The target was an HTH hxlR-type domain-containing protein.

Target sequence: METTQSTSPQVLSVADCPHRLLLDQIVDKWSVLIMAVLCQQPTRFNAIKRQLEGVTQKALTQSLRRLQRNGIVERKVLDTSPVAVEYSITALGKTLKEPFQAIYAWTLDYLPEVERARAKFDQCQQEKEE

Starting antibody Fv, with VH and VL each numbered sequentially: VH: QVQLQQSGPRLVRPSQTLSLTCAISGDSVSRLGVSWSWIRQSPSRGLEWLGFTNFFFSWDNKYAVSVESRITVNPDTSRNQFTLQLNSVTPEDTALYYCARETQLGGAFPVFDYWGQGTLVTVSS VL: QSALTQPASVSGSPGQSITISCTGTSSDMSDLIVVHWYQQHPDKAPKVLLYEDSKRASGVSSRFSGSKSGNTASLTISGLQAEDQADYHCQSLTFSGYYVFGGGTKLTVL

The predicted pose of the binder on its target:
Amino acid sequence: METTQSTSPQVLSVADCPHRLLLDQIVDKWSVLIMAVLCQQPTRFNAIKRQLEGVTQKALTQSLRRLQRNGIVERKVLDTSPVAVEYSITALGKTLKEPFQAIYAWTLDYLPEVERARAKFDQCQQEKEE
Amino acid sequence: QVQLQQSGPRLVRPSQTLSLTCAISGDSVSRLGVSWSWIRQSPSRGLEWLGFTNFFFSWDNKYAVSVESRITVNPDTSRNQFTLQLNSVTPEDTALYYCARETQLGGAFPVFDYWGQGTLVTVSS
Amino acid sequence: QSALTQPASVSGSPGQSITISCTGTSSDMSDLIVVHWYQQHPDKAPKVLLYEDSKRASGVSSRFSGSKSGNTASLTISGLQAEDQADYHCQSLTFSGYYVFGGGTKLTVL
Repeated sequence: METTQSTSPQVLSVADCPHRLLLDQIVDKWSVLIMAVLCQQPTRFNAIKRQLEGVTQKALTQSLRRLQRNGIVERKVLDTSPVAVEYSITALGKTLKEPFQAIYAWTLDYLPEVERARAKFDQCQQEKEE
Repeated sequence: QVQLQQSGPRLVRPSQTLSLTCAISGDSVSRLGVSWSWIRQSPSRGLEWLGFTNFFFSWDNKYAVSVESRITVNPDTSRNQFTLQLNSVTPEDTALYYCARETQLGGAFPVFDYWGQGTLVTVSS
Repeated sequence: QSALTQPASVSGSPGQSITISCTGTSSDMSDLIVVHWYQQHPDKAPKVLLYEDSKRASGVSSRFSGSKSGNTASLTISGLQAEDQADYHCQSLTFSGYYVFGGGTKLTVL
């Protein structure tokens, strides 16, 4: 990718485009749940961890760091004894509230159809394997 | 222990609005992805789900088609409760009204695991 | 009428087995649609008995079992006891009605 002798400018594939790369950083299980928690109120690390059943401390730390790096959340060290860390959603992060709620609302409306489709698939696969 | 405590008037006149409140202890009305429902029971129709309120990024509602033009379910986070408003009631709305929590019991499909004590509401002149 | 049909009443003697049916159309009940069962004692709210066709809720006796075939779900109570006298409701998640309950079945223990 170092040469400039191509007959046209280098075109990023869909996989390499900046928008797709940003989606990778914010559209995953823990990142979505973290944003949902923080849209309610600023929340301390351990309180986030308790609300996200099954998250490991390592996974939560990694996701929060990634969201902080992308400007979606901010981290504040509280002057308490012992020292506590609080996370909050940023103004930029709040702009994601509407699109993610729209996806979630879709799941509320279409859960019956999705469950029916899953059951049909599982029944078909079970019959083939037997 | 999750407990759901209902309150509200037991007699409502036709064309008026039925209003009931469900207070939650041991849980939060704003707990992510949990639906808080109203269900009613009558001899002629049995149990009938009416609607829920649900919080994830923001509040959203789902209502049964039979009442969707007349129903509103509202959360109250400061009091940790949610309410039923059913407009333009008729004697056919006479029923025992329950609030209930929806959750997963380790499965993928929601179930009503905690219920209020019930409020018998009579609609008559 | 409820979209899920249950018998209005069923009776049995202590120690017997009884079965309560819950039947719907293919859009409301099928092998593709999950069914829950609730038990309701007199003057009490319903409580979860079985979920996802056959899974027992916490604390529910193994005397309670569930099955589903075609458009019919079945709740079976073996070793019937006086405390089993209650109303039983089936419930499914359907496209047309979303959460739909059966009409309920009153079980009398003789």

All structures and effects on binding were computed rather than measured, so they may be mistaken.

## Mutant 1: VH 30 and 57, VL 98

The first mutant combined VH S30->K, VH F57->H and VL Y98->L. VH S30 hydrogen-bonded to target Q40, while VH F57 lay among target V32, M35, A36, C39, K97, F100 and Q101. VL Y98 touched target P112 and hydrogen-bonded to the L108 backbone.

The mutant ranked far worse than the starting design, which remained the reference, the best design so far and the basis for the next mutant. No reliable complex could be modelled. Polar histidine may have suited the largely nonpolar pocket poorly, but any of the mutations could have contributed.

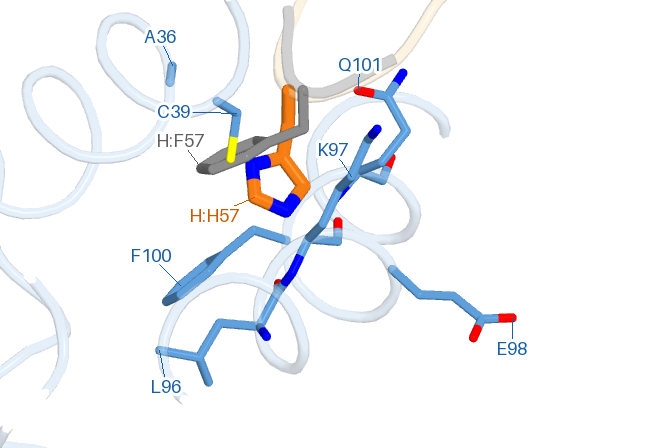
VH F57->H is overlaid on the reference pose near target A36, C39, K97 and F100, with the old side chain gray, the new one orange and target residues blue. Only one of the repeated predictions is pictured each time, with dashes for its possible hydrogen bonds; the discussion ignores those that don't recur across predictions.

## Mutant 2: VL 95

VL F95->L replaced a CDR-L3 phenylalanine that rested against target E113.

This mutation was predicted to improve binding greatly, and the mutant became the reference. Leucine kept the contact with target E113 and added P112 and R116, while VL I33 and VL L93 both reached target E115. The smaller, branched side chain probably let VL settle more closely against this helical surface.

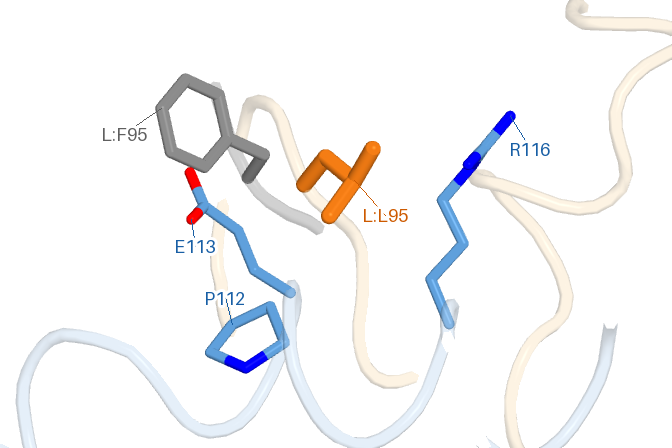
VL F95->L is shown with target P112, E113 and R116.

## Mutant 3: VH 54 and 108, VL 93

VH N54->Y, VH A108->P and VL L93->V came together. In CDR-H2, VH N54 hydrogen-bonded to target Y104 and lay against Y104 and L108. VH A108 in CDR-H3 had no consistent partner, and VL L93 touched target L111, P112 and E115.

The result was a better predicted binder, and all three mutations were carried forward. Tyrosine still covered target Y104 and L108 but hydrogen-bonded to Q101, proline met target E115, and valine retained only target P112. VL G97 gained a backbone hydrogen bond with target D109, although VH F56 and F57 lost some packing. A broader aromatic surface or a stiffer CDR-H3 may have helped, but their effects could not be separated.

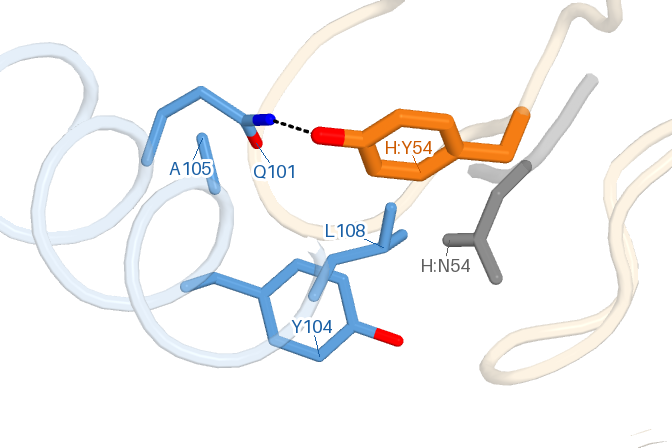
VH N54->Y is shown with target Q101, Y104, A105 and L108.

## Mutant 4: VH 57 and 108

VH F57->S changed the residue in the pocket around target V32, M35, A36 and F100, and VH P108->A restored alanine where proline had touched target E115.

The pair was predicted to be severely damaging and was dropped. The antibody could not be placed on the target with confidence. Small, polar serine would be expected to leave much of the pocket empty, though losing the proline may also have mattered.

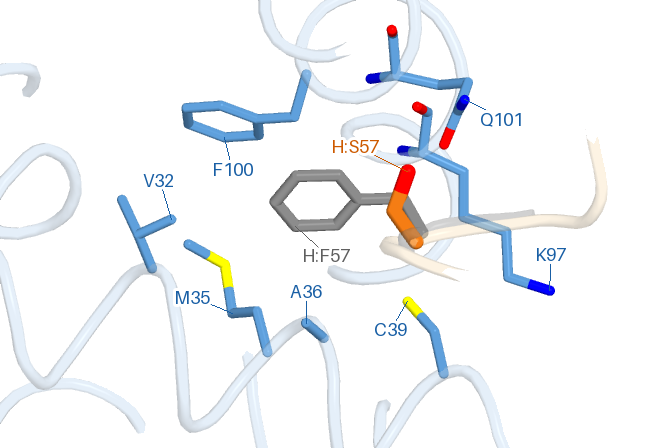
VH F57->S is overlaid on the reference pose among target V32, M35, A36 and F100.

## Mutant 5: VH 54, 56 and 108

This mutant carried VH Y54->L, F56->M and P108->R. The tyrosine had contacted target Q101, Y104 and L108, the phenylalanine target A36 and Y104, and the proline target E115.

It ranked worse, so the reference stood. Leucine touched only target Y104, methionine kept the phenylalanine's partners, and arginine formed a salt bridge with target E115. Elsewhere, the salt bridge from VL D31 to target R116 and the hydrogen bond from VL G97 to target D109 disappeared. The new charge pair and a few other gains apparently did not repay these losses.

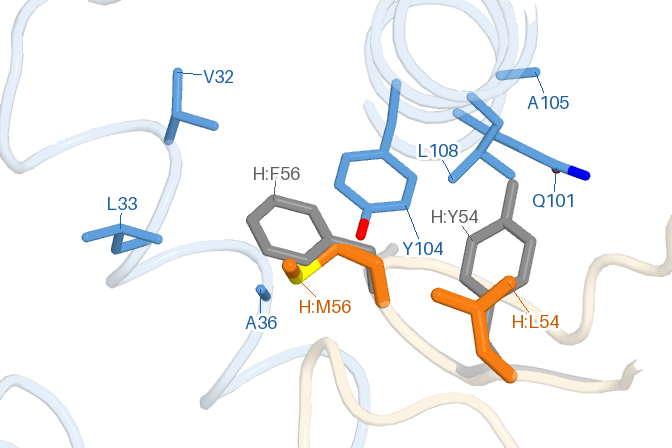
VH F56->M and Y54->L are shown with target A36, Q101, Y104 and L108.

## Mutant 6: VH 33

VH G33->P altered a CDR-H1 glycine that only grazed target Y104.

The mutation was predicted to impair binding sharply and was not kept. Proline made equally little contact, but its surroundings shifted. Despite some gains elsewhere, VH L32 lost target V37, and VH F57 lost its packing and backbone hydrogen bond with target Q101. Glycine allows backbone angles that proline cannot adopt, so a changed loop shape was the likely cause.

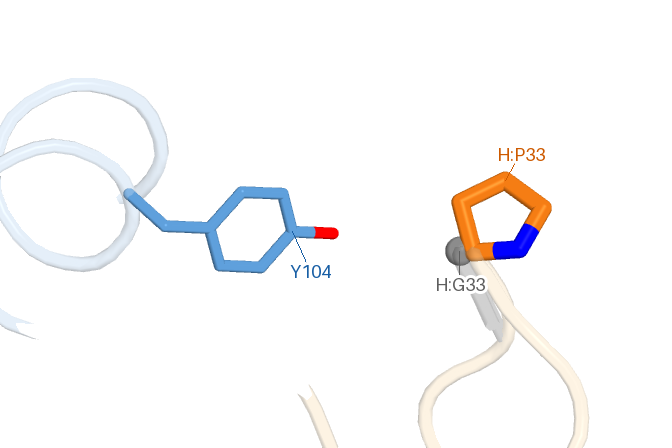
VH G33->P is shown beside target Y104.

## Mutant 7: VH 57

VH F57->E was tried alone, replacing the ring that lay among target V32, M35, A36, K97, F100 and Q101.

The mutant was a far poorer predicted binder and was discarded. It gave no dependable bound structure, but here the loss could be assigned to a single position. Burying a carboxylate among mostly nonpolar groups costs its favorable interactions with water, a penalty that nearby target K97 presumably could not offset.

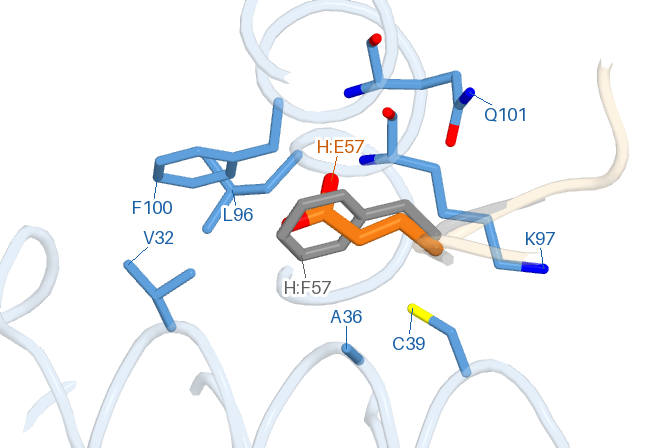
VH F57->E is overlaid on the reference pose near target V32, A36, K97 and F100.

## Mutant 8: VH 54 and 108, VL 97

VH Y54->T and VH P108->M were combined with VL G97->W. The tyrosine had engaged target Q101, Y104 and L108, the proline had touched target E115, and the glycine had shared a backbone hydrogen bond with target D109.

The combination ranked far worse and was set aside. Its placement was too uncertain for contacts to explain the result. Threonine may have covered too little of the target helix, or tryptophan may have distorted CDR-L3.

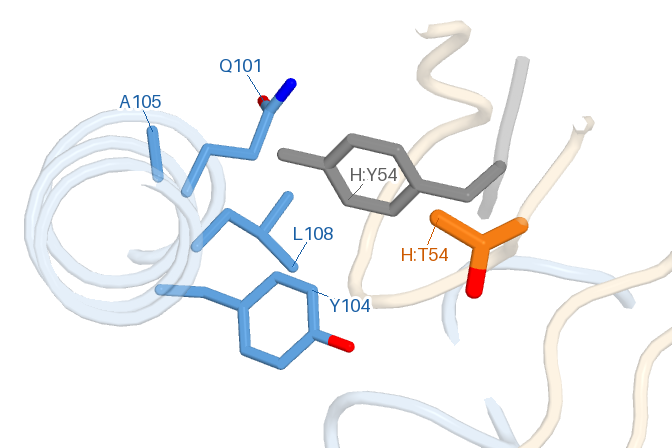
VH Y54->T is shown with target Q101, Y104, A105 and L108.

## Mutant 9: VH 108

VH P108->K put a positive charge where proline had rested on target E115.

The mutation was predicted to be tolerated, with essentially no change, and the reference kept its proline. Lysine preserved the packing and added a salt bridge to target E115, while VL I33 reached target R116. Salt bridges often bring little net benefit, and the cost of desolvating and ordering a flexible lysine may have cancelled this one.

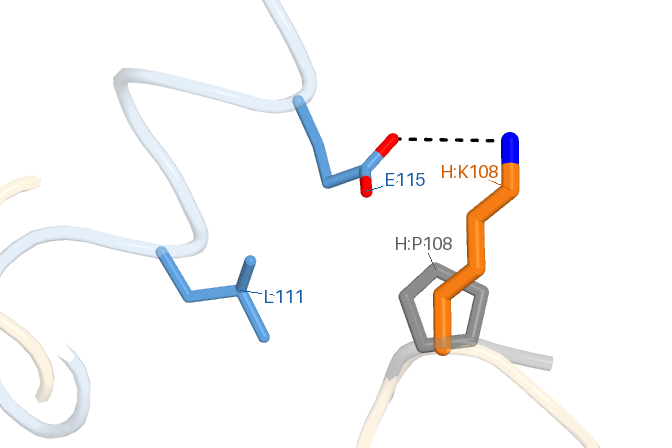
VH P108->K is shown with target L111 and E115.

## Mutant 10: VH 32, VL 97

VH L32->Y was paired with VL G97->N. The CDR-H1 leucine had sat against target A36 and V37, and the glycine backbone had bonded to that of target D109.

Together they were predicted to impair binding greatly, and neither was retained. Tyrosine merely brushed target L33, asparagine found no lasting partner, and VH F57 and S58 lost their backbone hydrogen bonds to target Q101. The ring may have been too bulky for the leucine's site, although replacing the glycine could also have been costly.

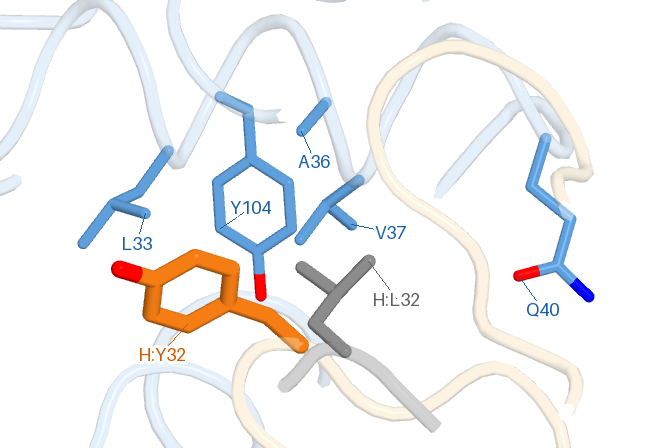
VH L32->Y is shown with target L33, A36, V37, Q40 and Y104.

## Mutant 11: VH 30 and 57

VH S30->L and VH F57->M were made together. The serine had a backbone hydrogen bond to target Q40, and the phenylalanine occupied the pocket lined by target V32, M35, A36, K97, F100 and Q101.

The pair was predicted to be advantageous and entered the reference. Leucine kept the backbone bond and also leaned on target Q40. Methionine held most of the pocket contacts, trading packing on target Q101 for C39 while keeping the backbone bond to Q101. VH F56 reached target V32 and VH S58 added a hydrogen bond to target Q101, though VL D31 lost its salt bridge. The pocket thus seemed to accept a large nonpolar side chain without a ring, but either mutation could have supplied the gain.

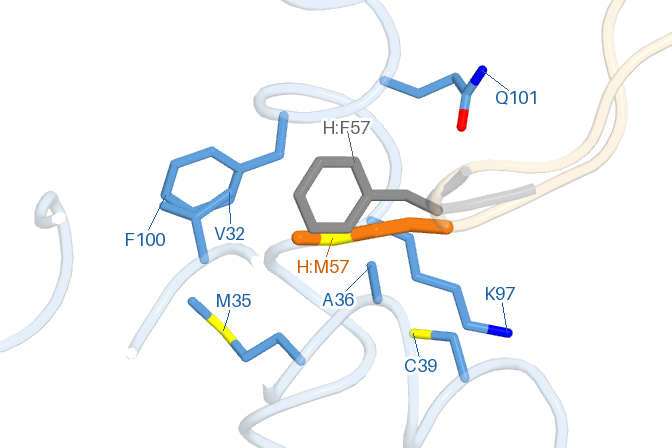
VH F57->M is shown among target V32, M35, A36, C39, K97, F100 and Q101.

## Mutant 12: VH 32

VH L32->H changed only the leucine that lay against target A36 and V37.

This mutant ranked far worse, and leucine stayed. Histidine hydrogen-bonded to the backbone of target A36 and touched A36 and Q40, but no longer reached V37. As with tyrosine earlier, a flat ring with a polar group seemed a poor substitute for aliphatic packing on this small hydrophobic patch, even with an added hydrogen bond.

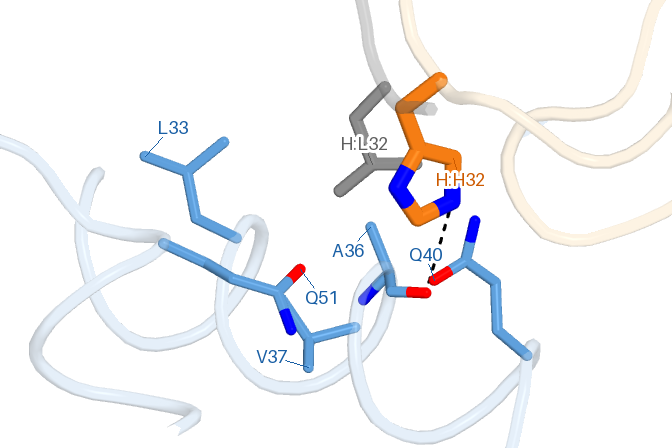
VH L32->H is shown with target L33, A36, V37, Q40 and Q51.

## Mutant 13: VL 96

VL S96->N enlarged a CDR-L3 residue that made only glancing contact with target D109.

Predicted binding was about the same, and the reference did not change. Asparagine skimmed target D109 and Y110, probably too loosely for its amide to contribute.

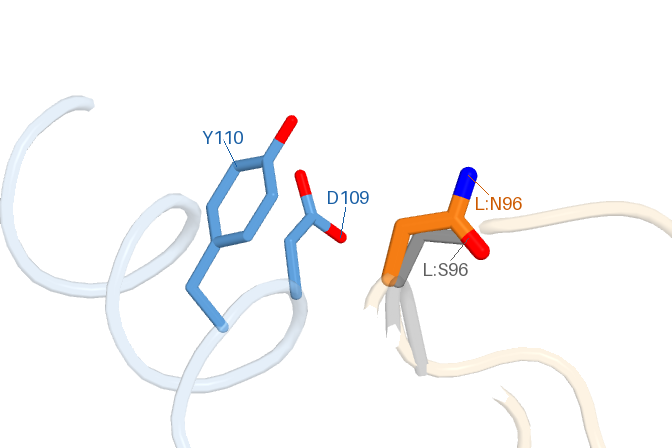
VL S96->N is shown with target D109 and Y110.

## Mutant 14: VL 96

VL S96->V placed a nonpolar side chain where serine had just reached target D109.

The mutant ranked level with the reference and was not adopted. Valine did rest against target Y110, but this small contact, apparently at the edge of the interface, seemed to add little.

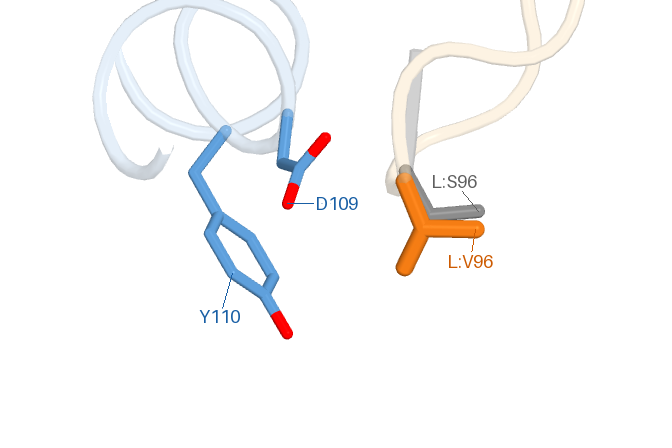
VL S96->V is shown beside target D109 and Y110.

## Mutant 15: VL 96

VL S96->T added a methyl group to the same serine near target D109, keeping a hydroxyl.

Threonine was predicted to be tolerated without benefit, so serine remained. It only brushed target D109 and Y110. Similar results for polar and nonpolar replacements suggested that little depended on this side chain.

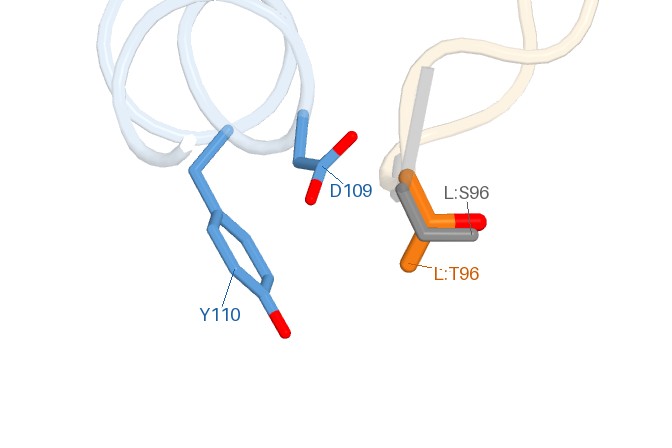
VL S96->T is shown next to target D109 and Y110.

## Mutant 16: VH 54, VL 33

VH Y54->L was combined with VL I33->F. The tyrosine had hydrogen-bonded to target Q101 and covered Y104 and L108, while the CDR-L1 isoleucine had touched target P112.

This was a much poorer predicted binder, and the reference was retained. Leucine kept both packing partners but lost the hydrogen bond. Phenylalanine contacted target P112 and R116, and VL D31 regained its salt bridge to target R116. Every mutant that removed VH Y54 had ranked worse, hinting that its ring and hydroxyl mattered, but each carried other mutations too.

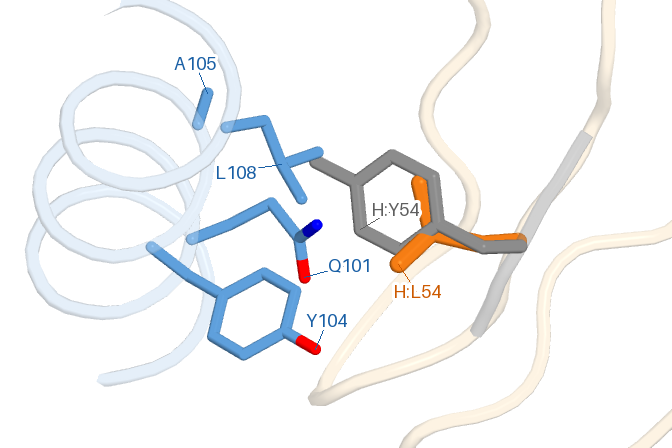
VH Y54->L is shown with target Q101, Y104, A105 and L108.

## Mutant 17: VH 108

VH P108->H replaced the CDR-H3 proline that lay against target E115.

The mutation was predicted to leave binding essentially unchanged and was not carried forward. Histidine kept the packing and hydrogen-bonded to target E115. As with lysine, the new polar interaction may only have replaced bonds to water.

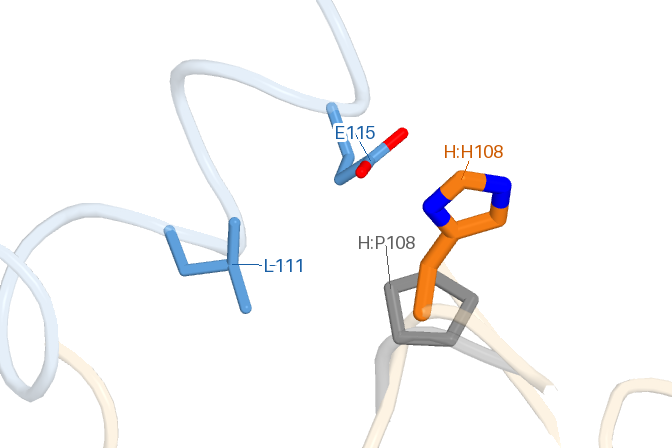
VH P108->H is shown with target L111 and E115.

## The final design and what the predictions favored

Mutant 11 was the best overall, a far better predicted binder than the start, with a confidently modelled interface. It carried VH S30->L, N54->Y, F57->M and A108->P, together with VL L93->V and F95->L.

Final sequence: VH: QVQLQQSGPRLVRPSQTLSLTCAISGDSVLRLGVSWSWIRQSPSRGLEWLGFTYFFMSWDNKYAVSVESRITVNPDTSRNQFTLQLNSVTPEDTALYYCARETQLGGPFPVFDYWGQGTLVTVSS VL: QSALTQPASVSGSPGQSITISCTGTSSDMSDLIVVHWYQQHPDKAPKVLLYEDSKRASGVSSRFSGSKSGNTASLTISGLQAEDQADYHCQSVTLSGYYVFGGGTKLTVL

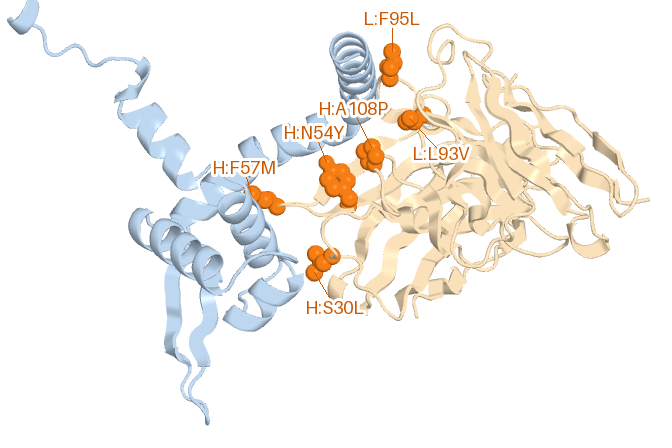
The whole final complex is shown with the target pale blue, the antibody pale orange and the side chains that differ from the start as orange spheres.

The predictions favored well-fitted nonpolar packing against the target's helices. In VH, this meant methionine or phenylalanine at 57 for the pocket around target V32, M35, A36 and F100, and leucine at 32 for target A36 and V37. The best designs also had tyrosine at VH 54, covering target Y104 and L108 and joining VH 57 and 58 in hydrogen bonding to target Q101. In VL, leucine at 95, against target E113 and R116, gave the only gain traceable to one mutation. Like the tyrosine and methionine, VH L30, VH P108 and VL V93 were favored only as parts of combinations.

The predictions argued against glutamate at VH 57, histidine at VH 32 and proline in place of VH G33. Less directly, they disfavored other polar residues at VH 57, tyrosine at VH 32, and replacing VH Y54 or VL G97. VH 108 and VL 96 accepted several side chains, but extra contacts there brought no predicted gain. Preserving hydrophobic fit and loop shape appeared to matter more than adding salt bridges or hydrogen bonds.